# Antibody Fv substitutions against a stress-response A/B barrel domain-containing protein

Target sequence: MVTHVVLVQPKAETTKEQIETVLKQAQALKDIIPGIQDAHGGKNLSQHTQGYQYGLVMHFDSMQHLQEYLPHPAHLIVAKEIVSLSDNLIEFNLAQ

Starting Fv, numbered sequentially along each chain: VH: EVQLVQSGAEVKKPGASVKVSCKASGYTGLLIYDHWVRQAPGQGLEWIGYIIADYGKTTYARKFQGRVTMTADTSTSTVYMELSSLRSEDTAVYYCARGQLDYLLAMAYWGQGTLVTVSS VL: DVQVTQSPSSLSASVGDRVTITCRSSQSLDPEIYKKMLSWYLHKPGKAPQLLIYEGSTRASGVPDRFSGSGSGTDFTLTISSLQPEDFATYYCQQKGYTSVTFGQGTKVEIK

The predicted pose of the binder on its target:
């Protein structure tokens, strides 16, 4: 199992509605792309965010499933939207 | 700005292998796809495959499966394409091309091309 | 794999003409995704290919507004509204599928 984490630092002009909408689209990818066990996104509840106010956590069946997810057209469309709304992103992948 | 610089022209005999390099400089980002595309004389553009260097993920066109190997050296920002068992019909200009999220992975950035000539 | 058929294979035109090139992808993806993954390229002898249109209809940076892309589903069109001397070249559509990338066979635009 591979845990895929993306932390999002939104642009100053990005609205709450914009980022929440794209995170819902990202979560819906579990219904389209094989090998996603679950997906959760939302506001960072920590007091120590360093500007990373939102995040997405996805659990994949395997590293191969994560590697097939990355080039998938449905993911690319969502990824471009997240990047366009963000000043920065941090990606973190963890194997179990 | 992204720039892709390829290695120089090669002349090979049938049955040999060729390895072409593509060094990137400039802009970097997430989800970088480095493609290889060729054009034989009188023919159109033909996609060979891509590598995602950060993940070591390769995908090859079915026509080239078994004859092509793509590798990367991330410390030098260089990707390589090796084509084996060369035939005269492999004579072509070989391009590296990069897709990034800015153009939804369309091939916005191209190397200058490398002529590979296969002759007996 | 996605099949891509481009038409015509060549055409002759004069400076100032409106030129239309068509591209048809085989059905294997959601039509909305097909448009997002459809791009057009210009290629001149001795030069690297140049991206013109991506996401079906969006012009790449620095591409003149006489170039436009349109279409939906699996049928797409590149239009040059008023052909210029520098536009005589070969044009390619490209469709990205789930795992593969396919170029059309090309359309050579020649001076009449």
């Amino acid at each position: 199992m591979v845990t895929h984490v993306v932390l999002v630092q939104p642009k100053a002009e990005t609205t709450k509605e914009q980022i929440e909408t794209v995170l819902k689209q990202a979560q819906a990818l579990k219904d389209i792309i094989p090998g996603i066990q679950d997906a959760h996104g939302g506001k960072n509840l920590s007091q120590h965010t360093q500007g990373y106010q939102y995040g997405l956590v996805m659990h994949f069946d395997s590293m191969q499933h994560l590697q097939e997810y990355l080039p998938h057209p449905a993911h690319l469309i969502v990824a471009k939207e997240i990047v366009s709304l963000s000043d920065n992103l941090i990606e973190f992948n963890l194997a179990q | 700005e992204v720039q892709l610089v390829q290695s120089g022209a090669e002349v090979k005999k049938p049955g040999a292998s060729v390895k072409v390099s593509c060094k990137a400089s400039g802009y970097t980002g997430l989800l970088i796809y480095d493609h290889w595309v060729r054009q034989a004389p009188g023919q159109g553009l033909e996609w060979i495959g891509y590598i995602i260097a950060d993940y070591g993920k390769t995908t090859y066109a079915r026509k080239f499966q078994g004859r092509v190997t793509m590798t990367a050296d991330t410390s030098t920002s260089t990707v390589y394409m090796e084509l084996s068992s060369l035939r005269s019909e492999d004579t072509a200009v070989y391009y590296c091309a990069r897709g990034q999220l800015d153009y939804l992975l369309a091939m916005a950035y191209w190397g200058q091309g490398t002529l590979v000539t296969v002759s007996s | 794999d996605v099949q891509v058929t481009q038409s015509p294979s060549s055409l002759s035109a004069s400076v100032g003409d409106r030129v239309t090139i068509t591209c048809r992808s085989s059905q294997s993806l959601d039509p909305e995704i097909y448009k997002k993954m459809l791009s057009w390229y210009l290629h001149k002898p001795g030069k690297a290919p140049q991206l013109l249109i991506y996401e079906g209809s969006t012009r790449a940076s620095g591409v003149p507004d006489r170039f436009s892309g349109s279409g939906s589903g699996t049928d797409f069109t590149l239009t040059i509204s008023s052909l210029q001397p520098e536009d005589f070249a070969t044009y390619y559509c490209q469709q990205k599928g789930y795992t593969s990338v396919t170029f059309g066979q090309g359309t050579k635009v020649e001076i009449k």

All structures and binding outcomes described here were computed, and none was measured.

## Step 1: heavy-chain Leu105 to Trp

Changing heavy-chain Leu105 to Trp gave a variant that underperformed the starting design in silico. In CDR-H3, the leucine had rested against target Leu76. The tryptophan variant could not be placed reliably on the target, perhaps because the ring was too bulky. The starting design remained the template, meaning the best design so far, on which each new variant was built.

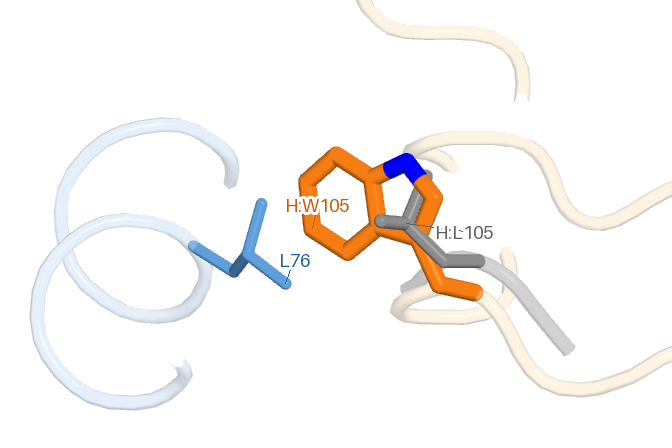
Heavy-chain Leu105 to Trp beside target Leu76, with the old side chain in gray, the new one in orange and the target in blue. Dashes in these pictures mark polar contacts in a single prediction; the description keeps to bonds found in a majority of the models.

## Step 2: heavy-chain Leu31 to Tyr and light-chain Tyr98 to Pro

Together, heavy-chain Leu31 to Tyr and light-chain Tyr98 to Pro outperformed the template in silico, and both were carried forward. In CDR-H1, the leucine had touched target Leu70, whereas the new tyrosine met target His75 and Ala79 and hydrogen-bonded to Glu91, which a leucine side chain cannot do. In CDR-L3, proline only grazed target His72 and Pro73, where the old ring had packed.

Elsewhere, heavy-chain Asp102 gained a backbone hydrogen bond to target Lys80, and light-chain Ile33 reached target Ala74. Neither substitution was tried alone, so the credit could not be divided.

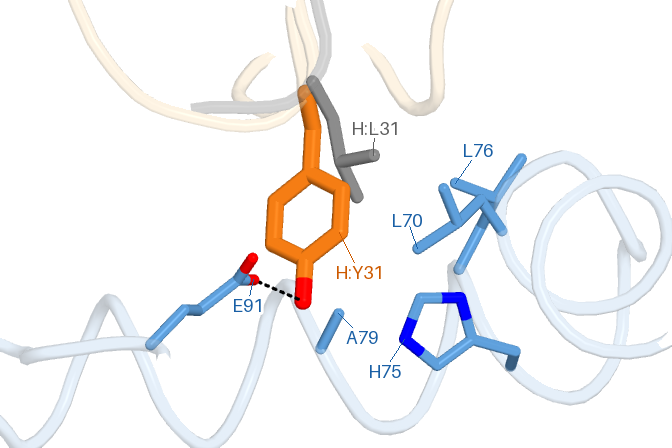
Heavy-chain Leu31 to Tyr, with target Leu70, His75, Leu76, Ala79 and Glu91.

## Step 3: light-chain Ile33 to Asp

Light-chain Ile33 to Asp, in CDR-L1, underperformed in the predictions. Aspartate met the same target residues as isoleucine (Pro73, Ala74 and Ile77), but holding a charge against this nonpolar patch was probably costly. Although light-chain Tyr34 gained contact with target Pro73, light-chain Met37 lost target Ile77, and heavy-chain Asp102 lost its backbone bond to target Lys80.

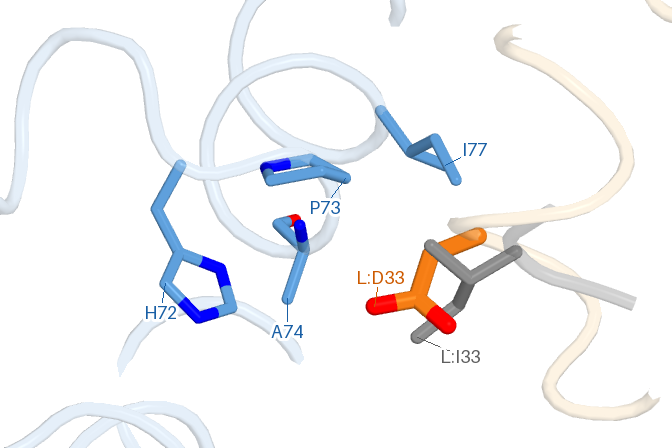
Light-chain Ile33 to Asp, with target His72, Pro73, Ala74 and Ile77.

## Step 4: heavy-chain Leu104 to Glu

With heavy-chain Leu104 changed to Glu, the design underperformed by a wide margin in silico. This CDR-H3 leucine had lain against Leu76, Ile77 and Lys80 on a target helix. No dependable complex was obtained with glutamate, suggesting that the site needed hydrophobic packing more than a possible charge partner for the lysine.

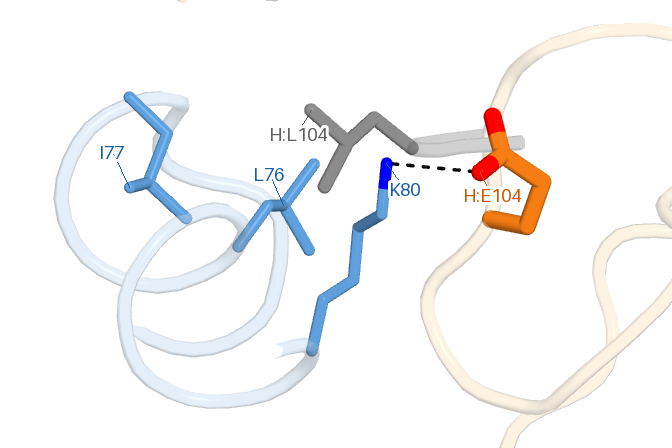
Heavy-chain Leu104 to Glu, with target Leu76, Ile77 and Lys80.

## Step 5: heavy-chain Leu30 to Phe

Heavy-chain Leu30 to Phe performed on a par with the template in silico and was not kept. Both side chains reached from CDR-H1 to Leu89 on a target strand, and the larger ring found no further partner.

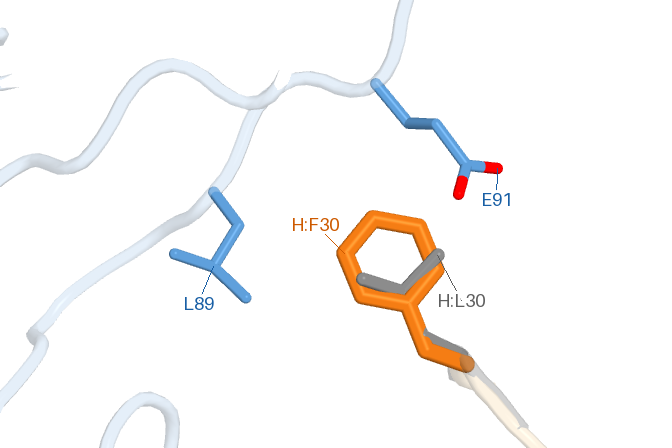
Heavy-chain Leu30 to Phe, near target Leu89 and Glu91.

## Step 6: heavy-chain Gly99 to Ala

In silico, heavy-chain Gly99 to Ala greatly underperformed the template. Neither residue made lasting contact with the target, and the loss of the backbone bond between heavy-chain Asp102 and target Lys80 hardly explained so large a drop. CDR-H3 may have depended on glycine for a backbone shape or a tight fit that could not accommodate a methyl group.

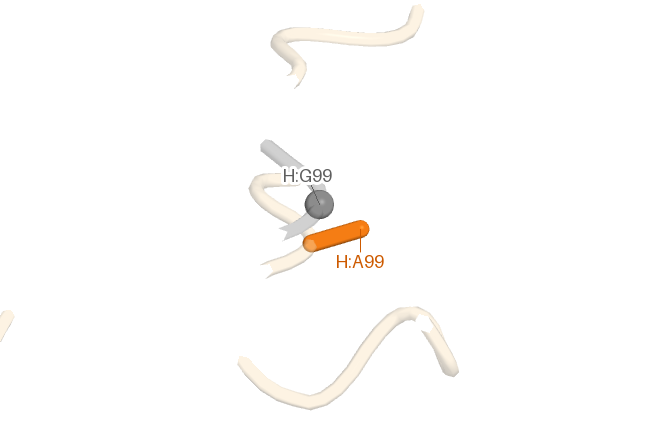
Heavy-chain Gly99 to Ala, with no target residue near enough to show.

## Step 7: light-chain Lys96 to Ile

Predicted performance was about the same after light-chain Lys96 to Ile, so the template stayed. The CDR-L3 lysine had hydrogen-bonded to the backbone of target Pro71 and touched Leu76. Isoleucine merely brushed target Pro73, and light-chain Met37 lost target Ile77. The lysine's bond may have been worth little once the cost of stripping water from its charge was paid.

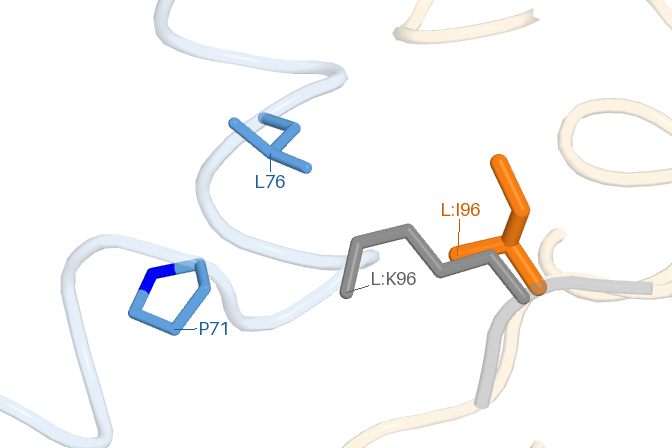
Light-chain Lys96 to Ile, near target Pro71 and Leu76.

## Step 8: light-chain Met37 to Trp

The variant carrying light-chain Met37 to Trp underperformed in silico. Like methionine, the CDR-L1 tryptophan covered target Pro73, Leu76 and Ile77, and light-chain Tyr34 now reached that proline too. However, heavy-chain Tyr33 and Asp102 lost their hydrogen bonds to target Leu70 and Lys80, respectively, and heavy-chain Lys57 left target Gln67. The large ring seemed to fit locally at the expense of the heavy chain's seating.

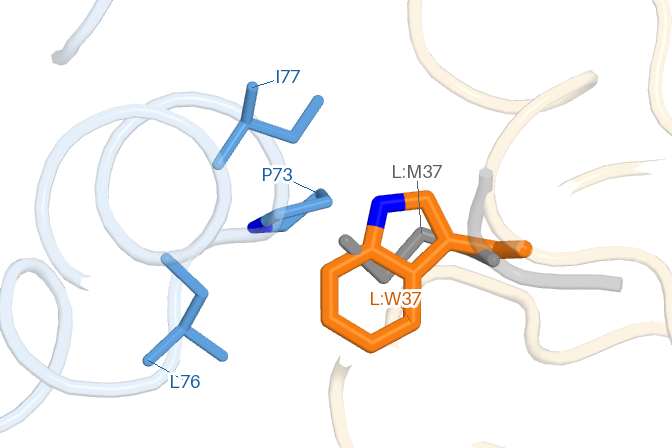
Light-chain Met37 to Trp, with target Pro73, Leu76 and Ile77.

## Step 9: heavy-chain Leu101 to Tyr and light-chain Gly97 to Asp

Pairing heavy-chain Leu101 to Tyr with light-chain Gly97 to Asp produced a design that underperformed in silico. The CDR-H3 leucine had spanned target Leu76, Ala79, Lys80 and Val83, of which tyrosine retained only Val83. In CDR-L3, aspartate skimmed target Pro73 just as glycine had. Lost packing along the helix was a plausible cause, although the light-chain substitution could also have contributed.

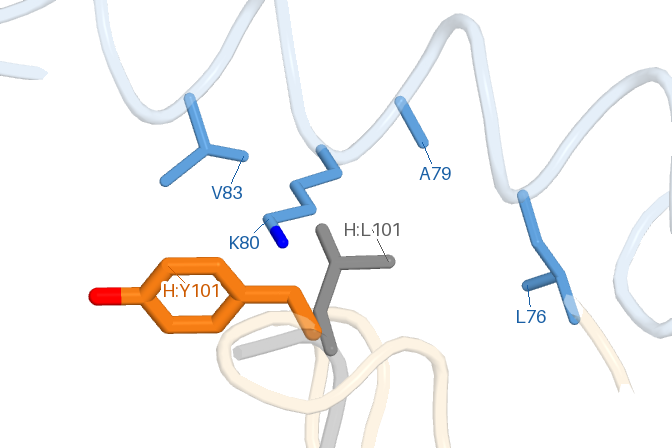
Heavy-chain Leu101 to Tyr, with target Leu76, Ala79, Lys80 and Val83.

## Step 10: heavy-chain Leu30 to Thr

Heavy-chain Leu30 to Thr roughly matched the template in silico and was not adopted. Threonine gave up the contact with target Leu89, while heavy-chain Tyr55 gained packing against target Glu91. Since phenylalanine had also been neutral here, the Leu89 contact appeared to matter little.

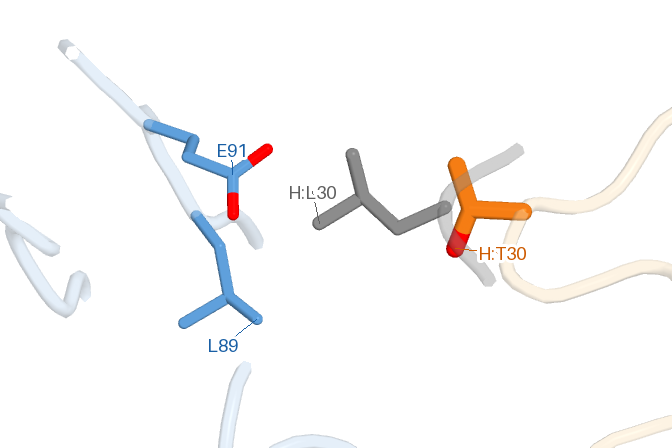
Heavy-chain Leu30 to Thr, near target Leu89 and Glu91.

## Step 11: heavy-chain Tyr55 to Asp

After heavy-chain Tyr55 to Asp, the design underperformed computationally. The CDR-H2 tyrosine had leaned on target Leu70 and hydrogen-bonded to the target's strand residues Glu91 and Asn93. Aspartate held none of these, probably because it was too short, and its charge may also have repelled Glu91. Heavy-chain Tyr33 lost target Leu70 and Pro71, and heavy-chain Lys57 lost target Gln67, though heavy-chain Leu105 picked up Pro71.

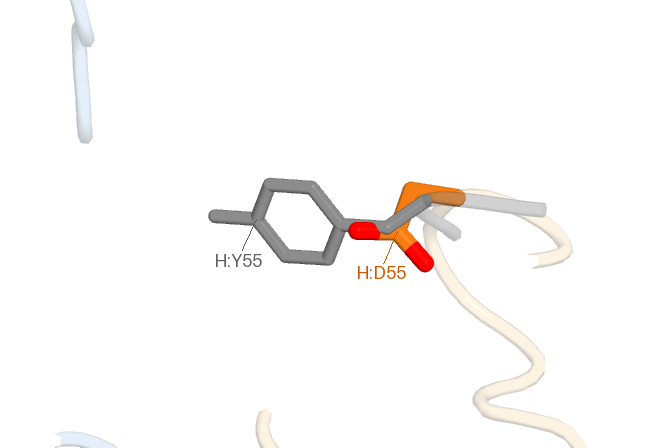
Heavy-chain Tyr55 to Asp, with the old binder overlaid on the new pose and no target residue close enough to draw.

## Step 12: heavy-chain Tyr50 to Phe

Heavy-chain Tyr50 to Phe, also in CDR-H2, underperformed the template in silico. Both rings sat against target Pro71, so the contacts did not explain the result. The hydroxyl may have helped to organize the binder's own loops.

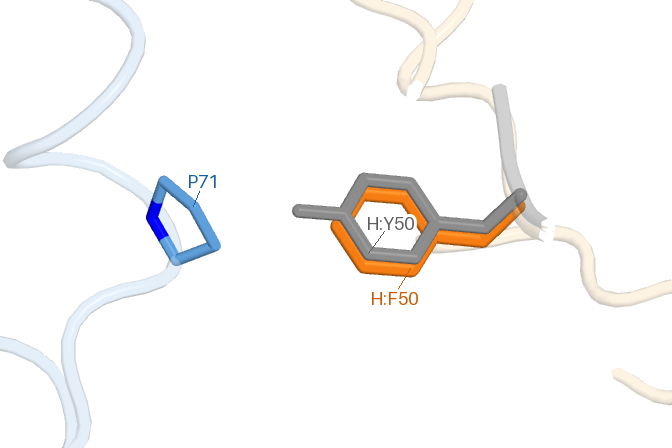
Heavy-chain Tyr50 to Phe, beside target Pro71.

## Step 13: heavy-chain Asp102 to Trp and light-chain Gly97 to Val

The combination of heavy-chain Asp102 to Trp and light-chain Gly97 to Val came out about level in silico, and neither was retained. Tryptophan preserved the CDR-H3 backbone bond to target Lys80 and added packing against that residue. Valine, like glycine, scarcely reached target Pro73, while light-chain Met37 lost target Leu76. The substitutions may each have been neutral, or their effects may have cancelled.

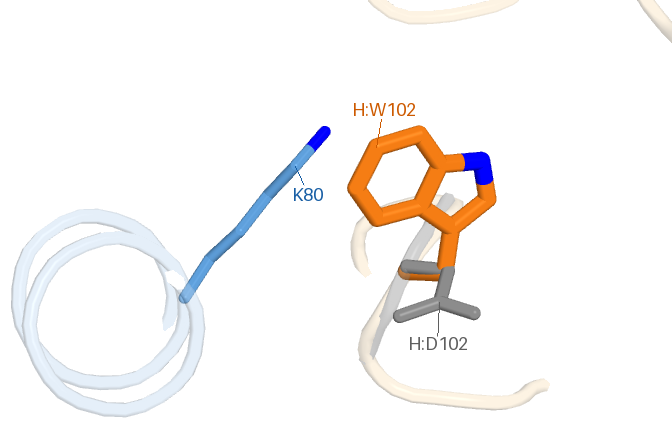
Heavy-chain Asp102 to Trp, beside target Lys80.

## Step 14: heavy-chain Lys57 to Leu

Heavy-chain Lys57 to Leu outperformed the template in silico and was carried forward. Both residues lay against target Gln67 from CDR-H2, and leucine plausibly made that contact without the cost of partly burying a charge. Heavy-chain Tyr55 also gained packing against target Glu91, although the same gain had accompanied a neutral result in step 10.

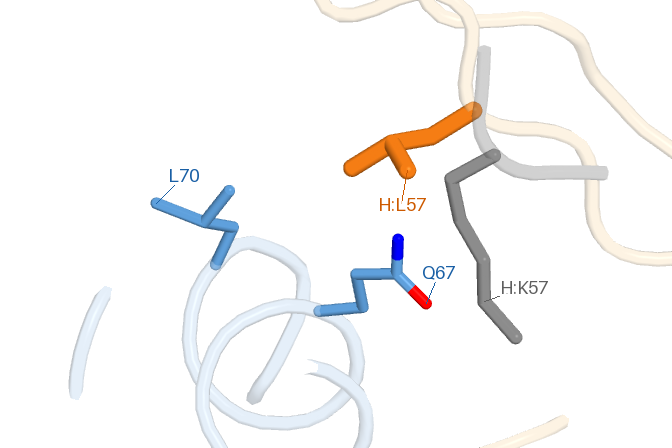
Heavy-chain Lys57 to Leu, near target Gln67 and Leu70.

## Step 15: heavy-chain Tyr55 to Asn

Against the new template, heavy-chain Tyr55 to Asn underperformed in silico. Asparagine lost the tyrosine's packing against target Leu70 and Glu91 and its hydrogen bond to Glu91. Heavy-chain Tyr33 again lost its bond to the target Leu70 backbone. Because uncharged asparagine fell short as aspartate had, the missing ring and reach seemed a better explanation than charge alone.

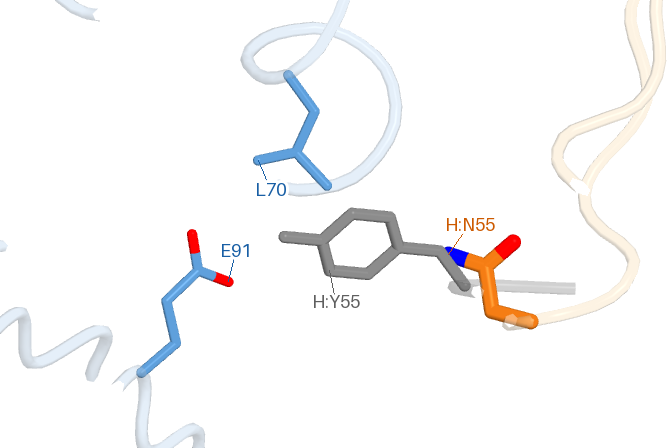
Heavy-chain Tyr55 to Asn, with target Leu70 and Glu91.

## Step 16: light-chain Met37 to Val

Light-chain Met37 to Val was predicted to underperform. Methionine had touched target Pro73, Leu76 and Ile77, but the shorter valine reached only Pro73. A new contact between heavy-chain Tyr31 and target Ala79 evidently did not compensate. Taken with the tryptophan result, this suggested a need for a side chain that was both long and slender.

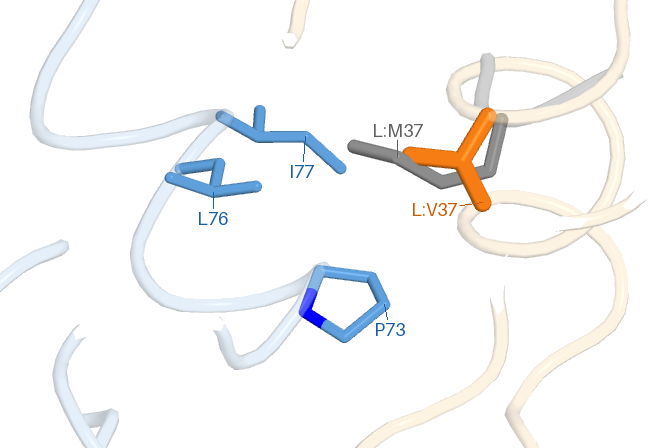
Light-chain Met37 to Val, with target Pro73, Leu76 and Ile77.

## Step 17: heavy-chain Ile52 to Arg

With heavy-chain Ile52 changed to Arg, the design outperformed the template in silico and replaced it. The CDR-H2 isoleucine had made no stable target contact, whereas arginine just reached target Leu70 and Glu91. Its positive charge may have complemented the glutamate, though no salt bridge was seen. Heavy-chain Tyr55 gained a hydrogen bond to target Asn93 while losing its packing against Glu91, and heavy-chain Tyr33 lost its bond to the target Leu70 backbone.

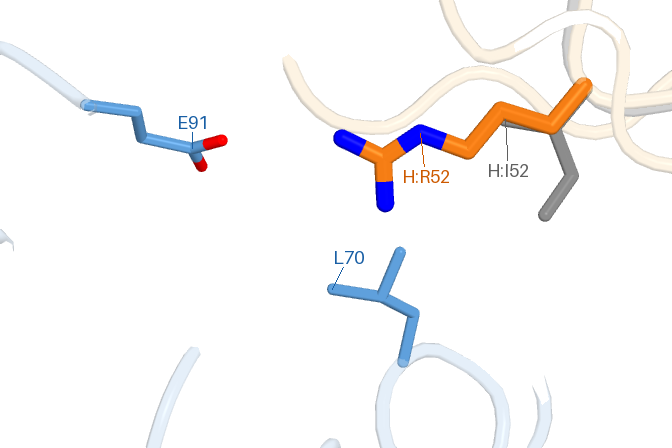
Heavy-chain Ile52 to Arg, near target Leu70 and Glu91.

## Step 18: light-chain Glu55 to Trp

Light-chain Glu55 to Trp underperformed in silico. The CDR-L2 glutamate had formed a salt bridge with target Lys80. Tryptophan instead lay against target Pro73 and Ile77, and the binder shifted. Heavy-chain Leu30, Tyr31 and Leu105 gained target Leu89, His75 and Pro71, respectively, but heavy-chain Tyr33 lost target Pro71, and heavy-chain Leu101 lost target Leu76 and Lys80. The new packing apparently could not replace the charge pair and the original fit.

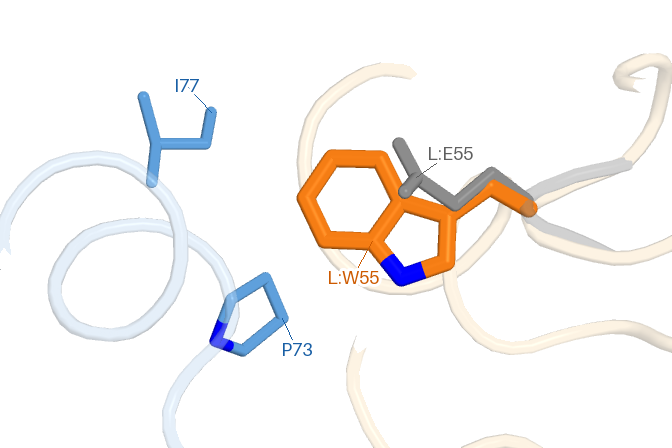
Light-chain Glu55 to Trp near target Pro73 and Ile77, with the old binder overlaid on the new pose.

## The resulting design and what the predictions favored

The best design came from step 17 and far outperformed the start in silico. It carried heavy-chain Leu31 to Tyr, Ile52 to Arg and Lys57 to Leu, together with light-chain Tyr98 to Pro.

Final sequence: VH: EVQLVQSGAEVKKPGASVKVSCKASGYTGLYIYDHWVRQAPGQGLEWIGYIRADYGLTTYARKFQGRVTMTADTSTSTVYMELSSLRSEDTAVYYCARGQLDYLLAMAYWGQGTLVTVSS VL: DVQVTQSPSSLSASVGDRVTITCRSSQSLDPEIYKKMLSWYLHKPGKAPQLLIYEGSTRASGVPDRFSGSGSGTDFTLTISSLQPEDFATYYCQQKGPTSVTFGQGTKVEIK

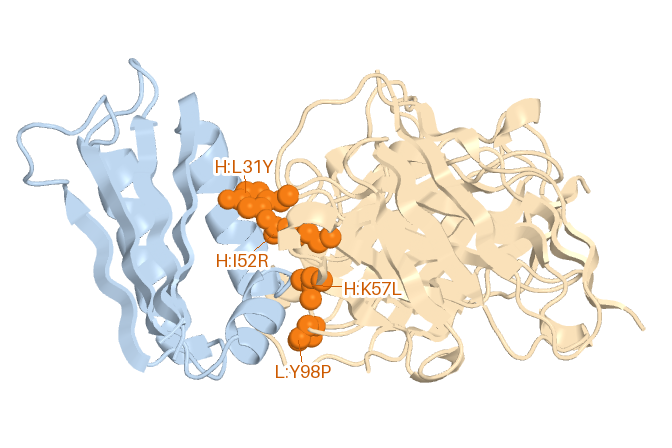
The final complex, with the target in pale blue, the binder in pale orange and the side chains that differ from the start as orange spheres.

Along the target helix from Pro73 to Val83, the predictions favored nonpolar, nonaromatic side chains: leucines at heavy-chain positions 101, 104 and 105, and light-chain Ile33 and Met37. Beside this patch, they favored an acidic partner for target Lys80, supplied by light-chain Glu55.

Around target Glu91 and Asn93, they favored long hydrogen-bonding side chains, namely heavy-chain Tyr55 and Arg52. Heavy-chain Tyr31 also bonded to Glu91, although its benefit was never isolated. Heavy-chain Leu57 suited target Gln67, and heavy-chain Tyr33 covered target Pro71. Heavy-chain position 30 and light-chain position 96 tolerated the substitutions tried.

The changes to avoid, according to the predictions, were putting acidic residues or bulky rings into the hydrophobic patch, shortening heavy-chain Tyr55 or light-chain Met37, and giving up the salt bridge. They also favored leaving heavy-chain Gly99 and the hydroxyl of heavy-chain Tyr50 intact, even though target contacts alone did not reveal their value.